# Side-chain swaps in a nanobody modelled against a Candida tenuis Sm domain-containing protein

The starting design is a 118-residue nanobody (VHH) with no reliably modelled position on its target, an Sm domain-containing protein from Candida tenuis. All structures and changes in binding described here come from computation, and none has been checked by experiment.

Target sequence: MAEVATNPSVDVTGKQEEVTISTVLPLEIIDKSIGKVVTVLLTTDKEFTGKLVGFDDFVNVVLEDVTETDSEGNTDGPVKIMLLNGGQIAMISSTED

Starting nanobody: QVQLVESGGGLVQPGGSLRLSCAASGFTFGDYLMNWYRQVPGQGLEWVTSILATGIPFYADSVKGRFTVSRDNPKSTVSLQMNSLKPEDTGVYYCMAQKEYSASDKHWGQGTQVTVSS

Co-folded model of the target and the binder:
Amino acid sequence: MAEVATNPSVDVTGKQEEVTISTVLPLEIIDKSIGKVVTVLLTTDKEFTGKLVGFDDFVNVVLEDVTETDSEGNTDGPVKIMLLNGGQIAMISSTED
Amino acid sequence: QVQLVESGGGLVQPGGSLRLSCAASGFTFGDYLMNWYRQVPGQGLEWVTSILATGIPFYADSVKGRFTVSRDNPKSTVSLQMNSLKPEDTGVYYCMAQKEYSASDKHWGQGTQVTVSS
């Protein structure tokens, strides 16, 4: 069974005394992108464009129908499923609303 | 030295079953998402199934319900149980390893032939 990201109390205000789970990105924005085509830019300047299937509490993301573009603009052939490390993600953007 | 060696292909009648296996060596298997692709005659490379290191599978619509992917991390193997085989399943089946949590490492096996003949 895929482990769905559970989002227990996340300290986003500073008024809560809940335990903060590691890194907090704007998960609501990422959650709204499930099922949409996104572009994920890594800190290595590689870009991956594909449909966002899911993510976990650490913003590791699963993409579908993925095209990789390197820092020189070269593309690599499509990969159906890819799991990307949240710690290496510099930006996630969507051309879809 | 990274190696992926597929086995278990062969000739089978429509409606039959085959079990493919992919033996991996030369990398930390538990860090890799594993894939099966197939080269269908007259077509390009087609994705069949993927399985995360955790065992979560994904299937192409054309094989869903008929194929089951599994992995044995201690043995560094991934398997594909193919049931209710059809002539359109004929092709060369490739195992492919992708490093999870990294965008860089992809390794391909040599392929194993599956022929479904009516």

Residues are numbered sequentially along each chain, not by an antibody scheme. Each round makes one or more swaps in the nanobody and compares the variant with the running best, initially the starting design.

## The CDR1 and CDR2 side of the nanobody

Round 1 introduces Ile56Thr/Phe58Leu in CDR2, where neither original residue has a known contact. The pair is predicted to impair binding. Both swaps reduce hydrophobic surface, but the variant also lacks a reliable pose, so contacts cannot explain the result.

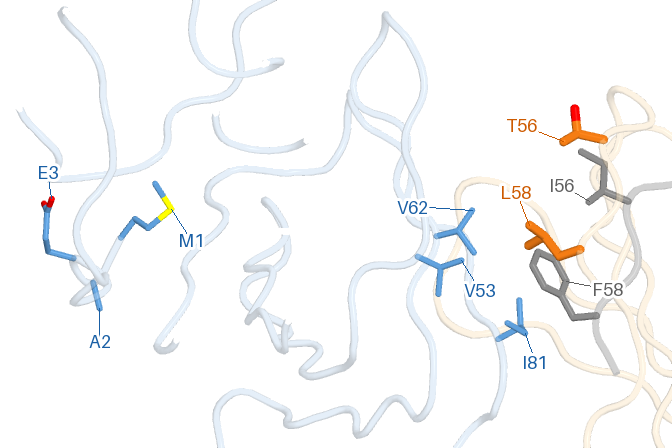
Ile56Thr/Phe58Leu with target Val53, Val62 and Ile81, showing old side chains in gray, new ones in orange and target residues in blue. Dashes in these pictures mark polar contacts in a single prediction; the discussion ignores those that don't recur across predictions.

Round 2 makes Asn35Pro at the end of CDR1, again with no established contact. This swap is predicted to impair binding, and the placement remains uncertain. Proline lacks a backbone NH and may disturb the nanobody's own fold here.

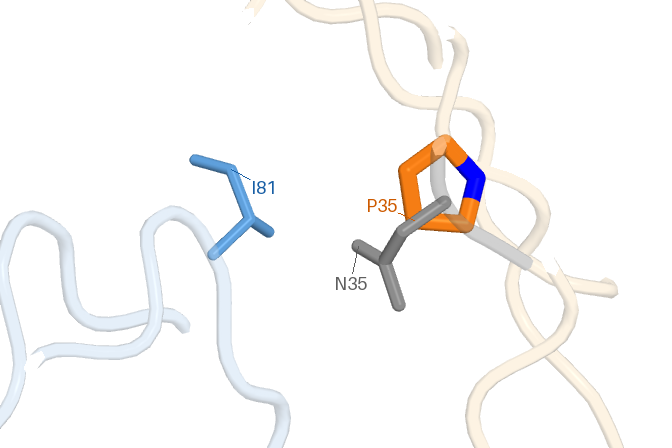
Asn35Pro with target Ile81.

## CDR3 and the neighbouring loops

In round 3, Tyr101Asn/Ala103Val changes two CDR3 residues that have no defined partners. The variant is predicted to improve binding and becomes the running best, with a well-defined pose. Asn101 packs against target Leu42, Leu84 and Asn85, forms a backbone-to-backbone hydrogen bond with Leu83, and also hydrogen-bonds to Gln88 and the backbone of Asn85. Val103 rests against target Phe48, Glu68, Asp76, Val79 and Met82, while its backbone bonds to Glu68. A compact polar residue and a small hydrophobic one seem to seat the loop against the target's strands, although this round cannot separate their contributions.

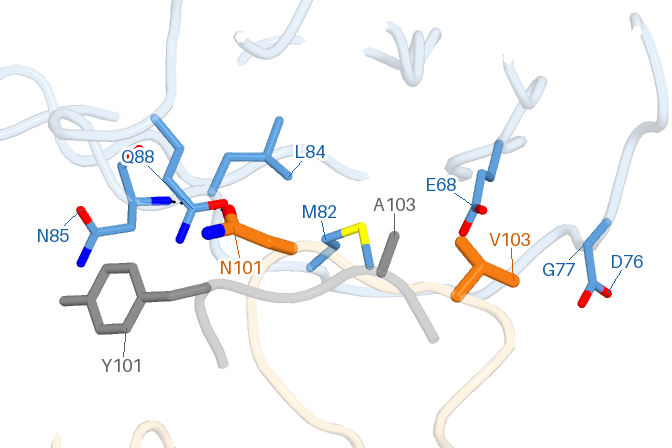
Tyr101Asn/Ala103Val, with the earlier binder superposed on the variant's pose, near target Glu68, Met82, Leu84, Asn85 and Gln88.

Round 4 combines Leu33Val/Ser104Tyr. Leu33 in CDR1 lies against target Ile81, and Ser104 in CDR3 only grazes Glu68 and Asp76. The pair is predicted to leave binding essentially unchanged and is not kept. Val33 makes just glancing contact with target Ile81 and Leu83, whereas Tyr104 packs against Glu68 and Asp76. The nanobody's Gln98 also trades its hydrogen bond to the target Ile81 backbone for contact with Met82. These gains and losses may cancel.

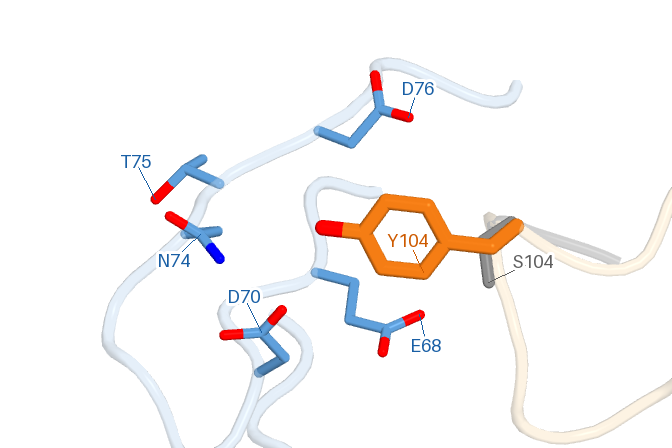
Ser104Tyr with target Glu68, Asp70 and Asp76.

Leu33Phe/Asn101Leu, in round 5, alters the contact with target Ile81 and the residue bonded to Leu83, Asn85 and Gln88. Together the swaps are predicted to impair binding severely, and the pose becomes unreliable. Leucine is similar in size to asparagine but cannot form side-chain hydrogen bonds. The bulkier ring at 33 could also be responsible.

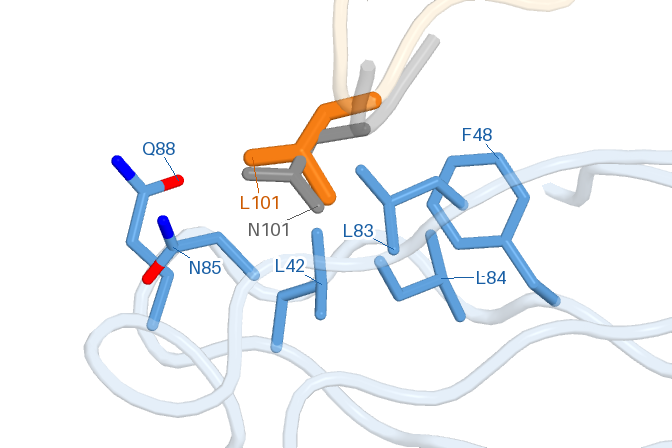
Asn101Leu with target Leu42, Leu83, Leu84, Asn85 and Gln88.

Round 6 tests Phe58Met/Val103Lys. Phe58 covers target Val53, Val62 and Ile81, while Val103 sits among Phe48, Val79, Met82 and the acidic Glu68 and Asp76. This combination is predicted to impair binding greatly, leaving no dependable pose. Despite the nearby acids, a long charged lysine may fit poorly in the partly hydrophobic site, and methionine lacks the flat face of the ring it replaces.

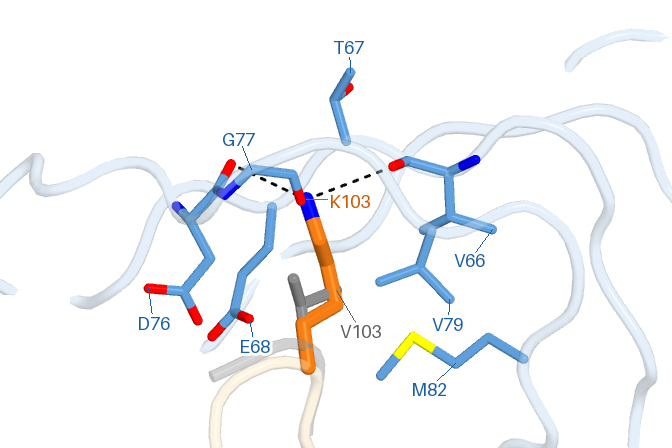
Val103Lys with target Glu68, Asp76, Val79 and Met82.

Round 7 makes Gln98Asn/Val103Pro in CDR3. Gln98 touches target Val79 and bonds to the Ile81 backbone, and Val103 has a backbone bond to Glu68 besides its packing. The variant is predicted to impair binding and cannot be placed with confidence. Proline could remove the bond to Glu68 and constrain the loop, while the shorter asparagine may not reach Ile81.

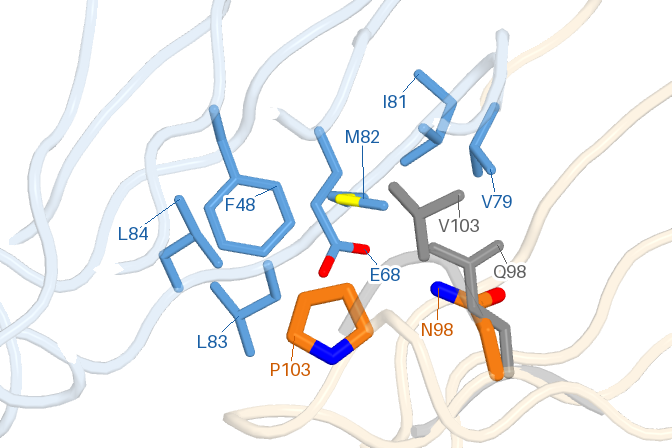
Gln98Asn/Val103Pro with target Phe48, Glu68, Val79, Ile81 and Met82.

Ser50Phe, in round 8, enlarges a CDR2 residue that touches target Ile81. The swap is predicted to impair binding, and the defined pose is lost. The nanobody's Leu33, Trp47 and Phe58 already gather around that isoleucine, so there is probably little room for another ring.

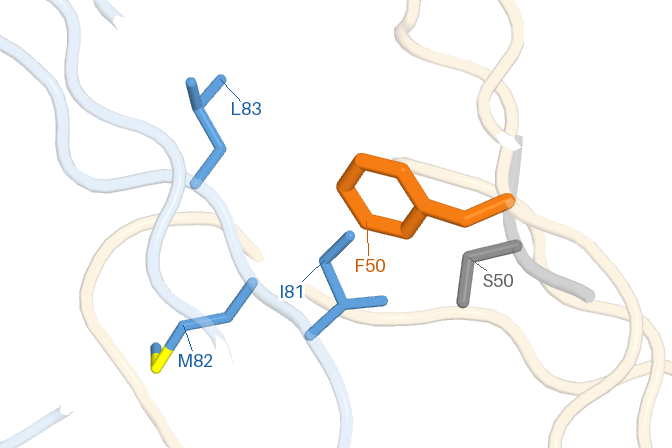
Ser50Phe with target Ile81, Met82 and Leu83.

In round 9, Glu100Asp shortens a CDR3 side chain that lies against target Leu83. Although conservative, the change is predicted to impair binding sharply, with no reliable pose remaining. The charge is preserved, which suggests that glutamate's reach or its effect on loop shape matters.

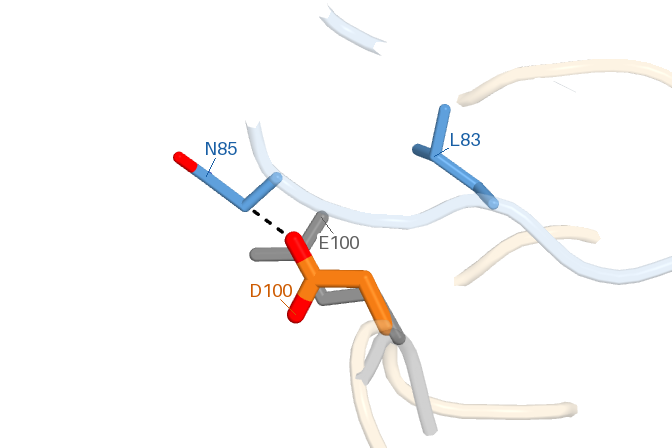
Glu100Asp with target Leu83 and Asn85.

Round 10 pairs Leu33Ile/Val103Pro, changing the CDR1 contact with target Ile81 and the valine beside Phe48 and Glu68. These swaps are predicted to impair binding, and the variant's position is uncertain. The proline shared with round 7 is the likelier cause, though neither round isolates it.

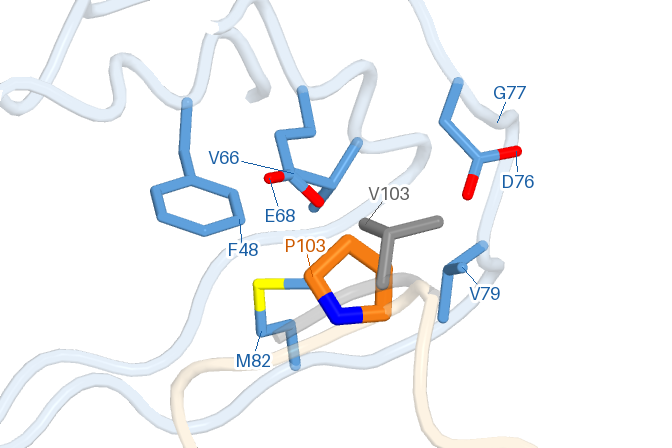
Val103Pro with target Phe48, Glu68, Val79 and Met82.

Round 11 makes Asn101Ile alone, at the residue that packs on target Leu42 and Leu84 and bonds to Leu83, Asn85 and Gln88. Isoleucine is predicted to impair binding and yields no stable placement. Even between two target leucines, hydrophobic bulk apparently cannot replace the asparagine's shape and hydrogen bonding.

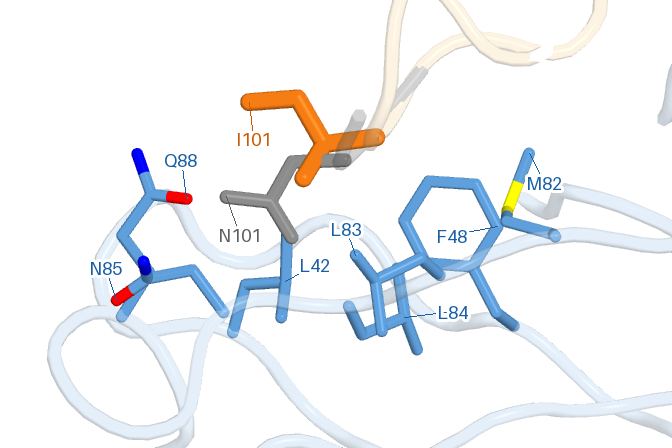
Asn101Ile with target Leu42, Leu83, Leu84, Asn85 and Gln88.

Gln98Ser, in round 12, shortens the side chain that touches target Val79 and bonds to the Ile81 backbone. It is predicted to have little effect on binding, and the running best stands. Ser98 makes no consistent contact with the target, so the glutamine's interactions appear dispensable.

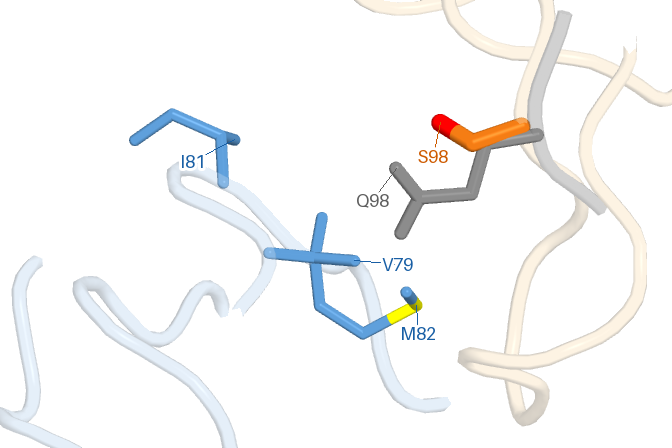
Gln98Ser with target Val79, Ile81 and Met82.

## CDR3 between the target's Asp76 and Asn85

Round 13 introduces Lys106Arg at a CDR3 residue that forms a salt bridge with target Asp76. Arginine is predicted to improve binding and joins Asn101 and Val103 in the running best. It keeps the same salt bridge, so no new partner explains the gain. Its flat guanidinium group may engage the carboxylate with better geometry.

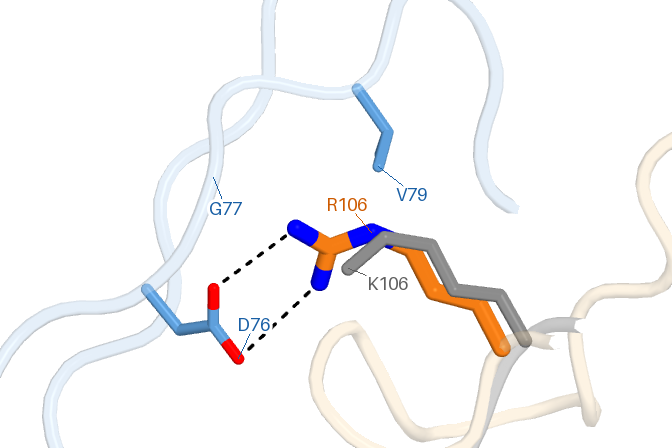
Lys106Arg with target Asp76, Gly77 and Val79.

Round 14 applies Glu100Gly/Ser102Ala. Glu100 rests on target Leu83, and Ser102 lightly brushes Lys46, Phe48, Glu68 and Met82. The pair is predicted to impair binding severely, and the pose is no longer dependable. Glycine removes the side chain that covered Leu83 and may loosen the loop, consistent with round 9, but loss of the serine hydroxyl could contribute too.

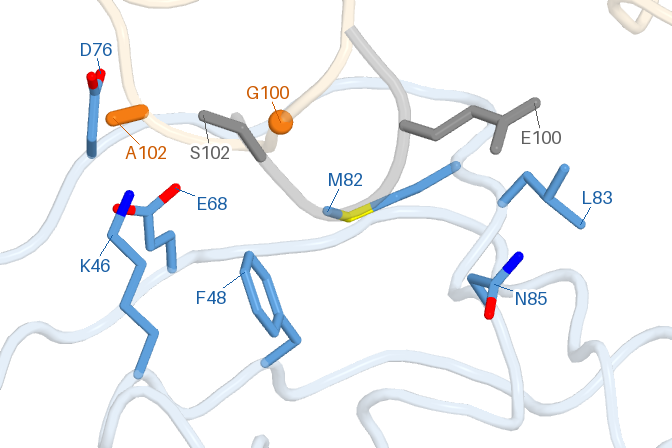
Glu100Gly/Ser102Ala, with the variant superposed on the earlier design's pose, near target Lys46, Phe48, Glu68 and Leu83.

In round 15, Asn101Tyr restores the starting residue. In the running best, Asn101 packs against target Leu42, Leu84 and Asn85 and bonds to the backbones of Leu83 and Asn85. The reversion is predicted to impair binding greatly, although a pose persists. Tyr101 still touches target Leu84 and Asn85, and bonds to both the backbone and side chain of Asn85, but loses the Leu42 contact and the backbone pairing with Leu83. Elsewhere, the nanobody's Ser104 loses a backbone bond to target Glu68, and Arg106 gains contact with Val79. The large ring probably shifts the loop away from its backbone bonds, and this single swap shows that asparagine matters in its own right.

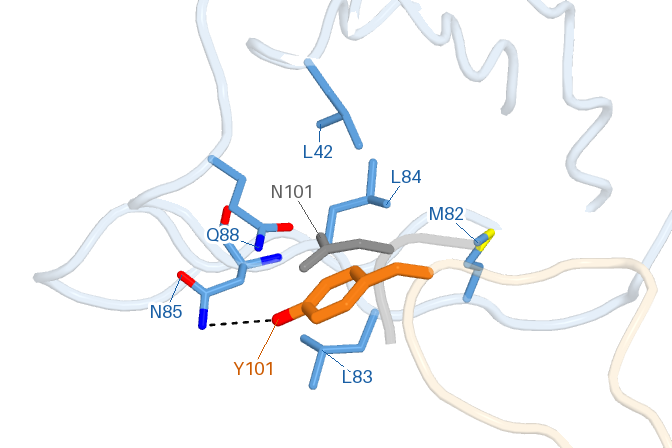
Asn101Tyr with target Leu42, Leu83, Leu84 and Asn85.

Round 16 tests Ser104Arg, where the serine contributes a backbone hydrogen bond to target Glu68. This swap is predicted to impair binding. Yet Arg104 retains that bond, packs on target Asp76 and forms salt bridges with Asp70 and Asp76, while Asn101 gains a bond to target Gln88. The contacts do not account for the decline. Competition with the nanobody's Arg106 for Asp76 is one possibility.

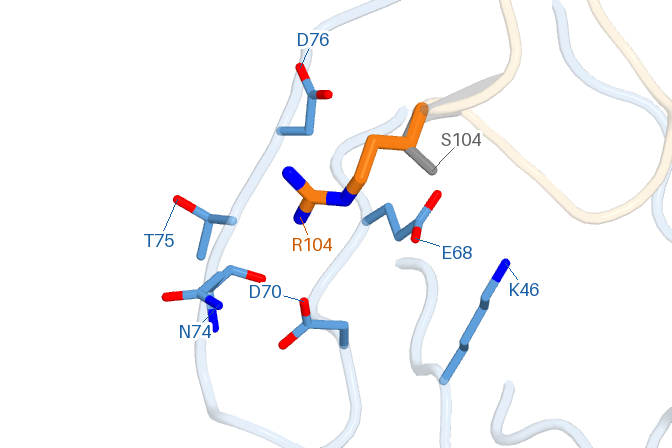
Ser104Arg with target Glu68, Asp70 and Asp76.

## The target strand from Ile81 to Leu84

Round 17 combines Leu33Ile/Gln98Val. Leu33 contacts target Ile81, while Gln98 touches Val79 and bonds to the Ile81 backbone. The pair is predicted to improve binding substantially and is carried forward as the running best. Ile33 now packs against target Met82 and Leu83, Val98 against Met82, and Asn101 adds a hydrogen bond to Asn85. Three nanobody contacts disappear: Trp47 with target Ile81, Asn101 with Leu84, and Val103 with Met82. The two beta-branched hydrophobic residues may fit this nonpolar strand more snugly, but neither is tested alone, so the credit stays with the pair.

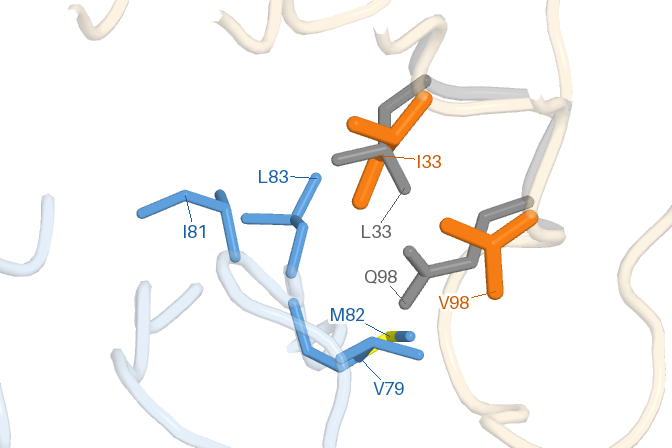
Leu33Ile/Gln98Val with target Val79, Ile81, Met82 and Leu83.

Round 18 makes Glu100Met/Asn101Pro. Glu100 lies on target Leu83, and Asn101 packs on Leu42 and Asn85 while bonding to Leu83 and Asn85. The variant is predicted to impair binding severely and has no trustworthy pose. Proline lacks both the backbone NH and the side-chain amide of asparagine, which probably disrupts those bonds. The methionine's separate effect is unknown.

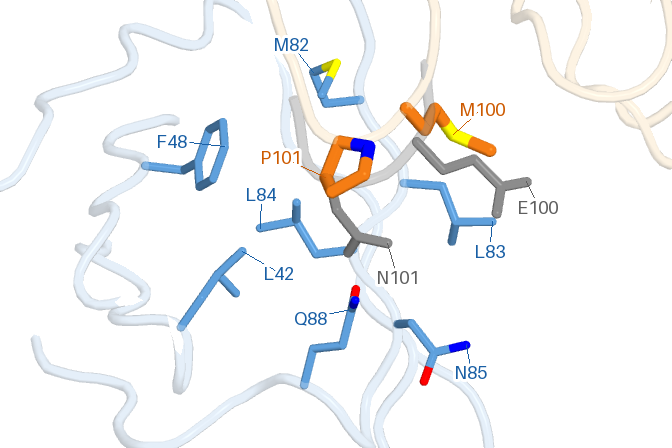
Glu100Met/Asn101Pro with target Leu42, Leu83, Leu84 and Asn85.

## The resulting interface

The best design overall is that of round 17, carrying Leu33Ile/Gln98Val/Tyr101Asn/Ala103Val/Lys106Arg. It has a confidently modelled interface and is predicted to bind far better than the starting design.

Final nanobody: QVQLVESGGGLVQPGGSLRLSCAASGFTFGDYIMNWYRQVPGQGLEWVTSILATGIPFYADSVKGRFTVSRDNPKSTVSLQMNSLKPEDTGVYYCMAVKENSVSDRHWGQGTQVTVSS

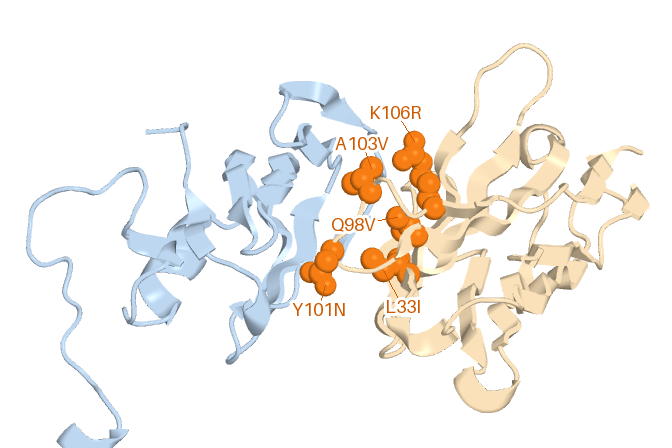
The whole final complex, with the target in pale blue, the nanobody in pale orange and the side chains that differ from the start as orange spheres.

The predictions favor a binder that covers the target's hydrophobic stretch from Ile81 to Leu83 and fixes CDR3 beside it with hydrogen bonds. Nanobody position 101 is best served by a compact polar asparagine, bonded to target Leu83 and Asn85. Position 103 suits a small hydrophobic valine against target Phe48 and Val79, with the backbone at 103 and 104 available to bond to Glu68. Arginine is preferred to lysine at 106, opposite target Asp76.

Along the hydrophobic strand, the predictions favor Ile33 and Val98 together at target Met82, with Ile33 and a full-length Glu100 on Leu83. A small Ser50 and an aromatic Phe58 cover target Ile81, the latter also reaching Val62. Framework Trp47 lies against target Lys80, and Ser102 bonds to Lys46, although neither is tested alone.

The clearest changes to avoid, by these predictions, are isoleucine or tyrosine at nanobody position 101, aspartate at 100, phenylalanine at 50, arginine at 104 and proline at 35. Leucine or proline at 101 and lysine or proline at 103 are also suspect, though each appears only in a paired swap. Added bulk and extra salt bridges are not enough to improve predicted binding, and the favored side chains are those that fit closely while preserving the backbone bonds of CDR3.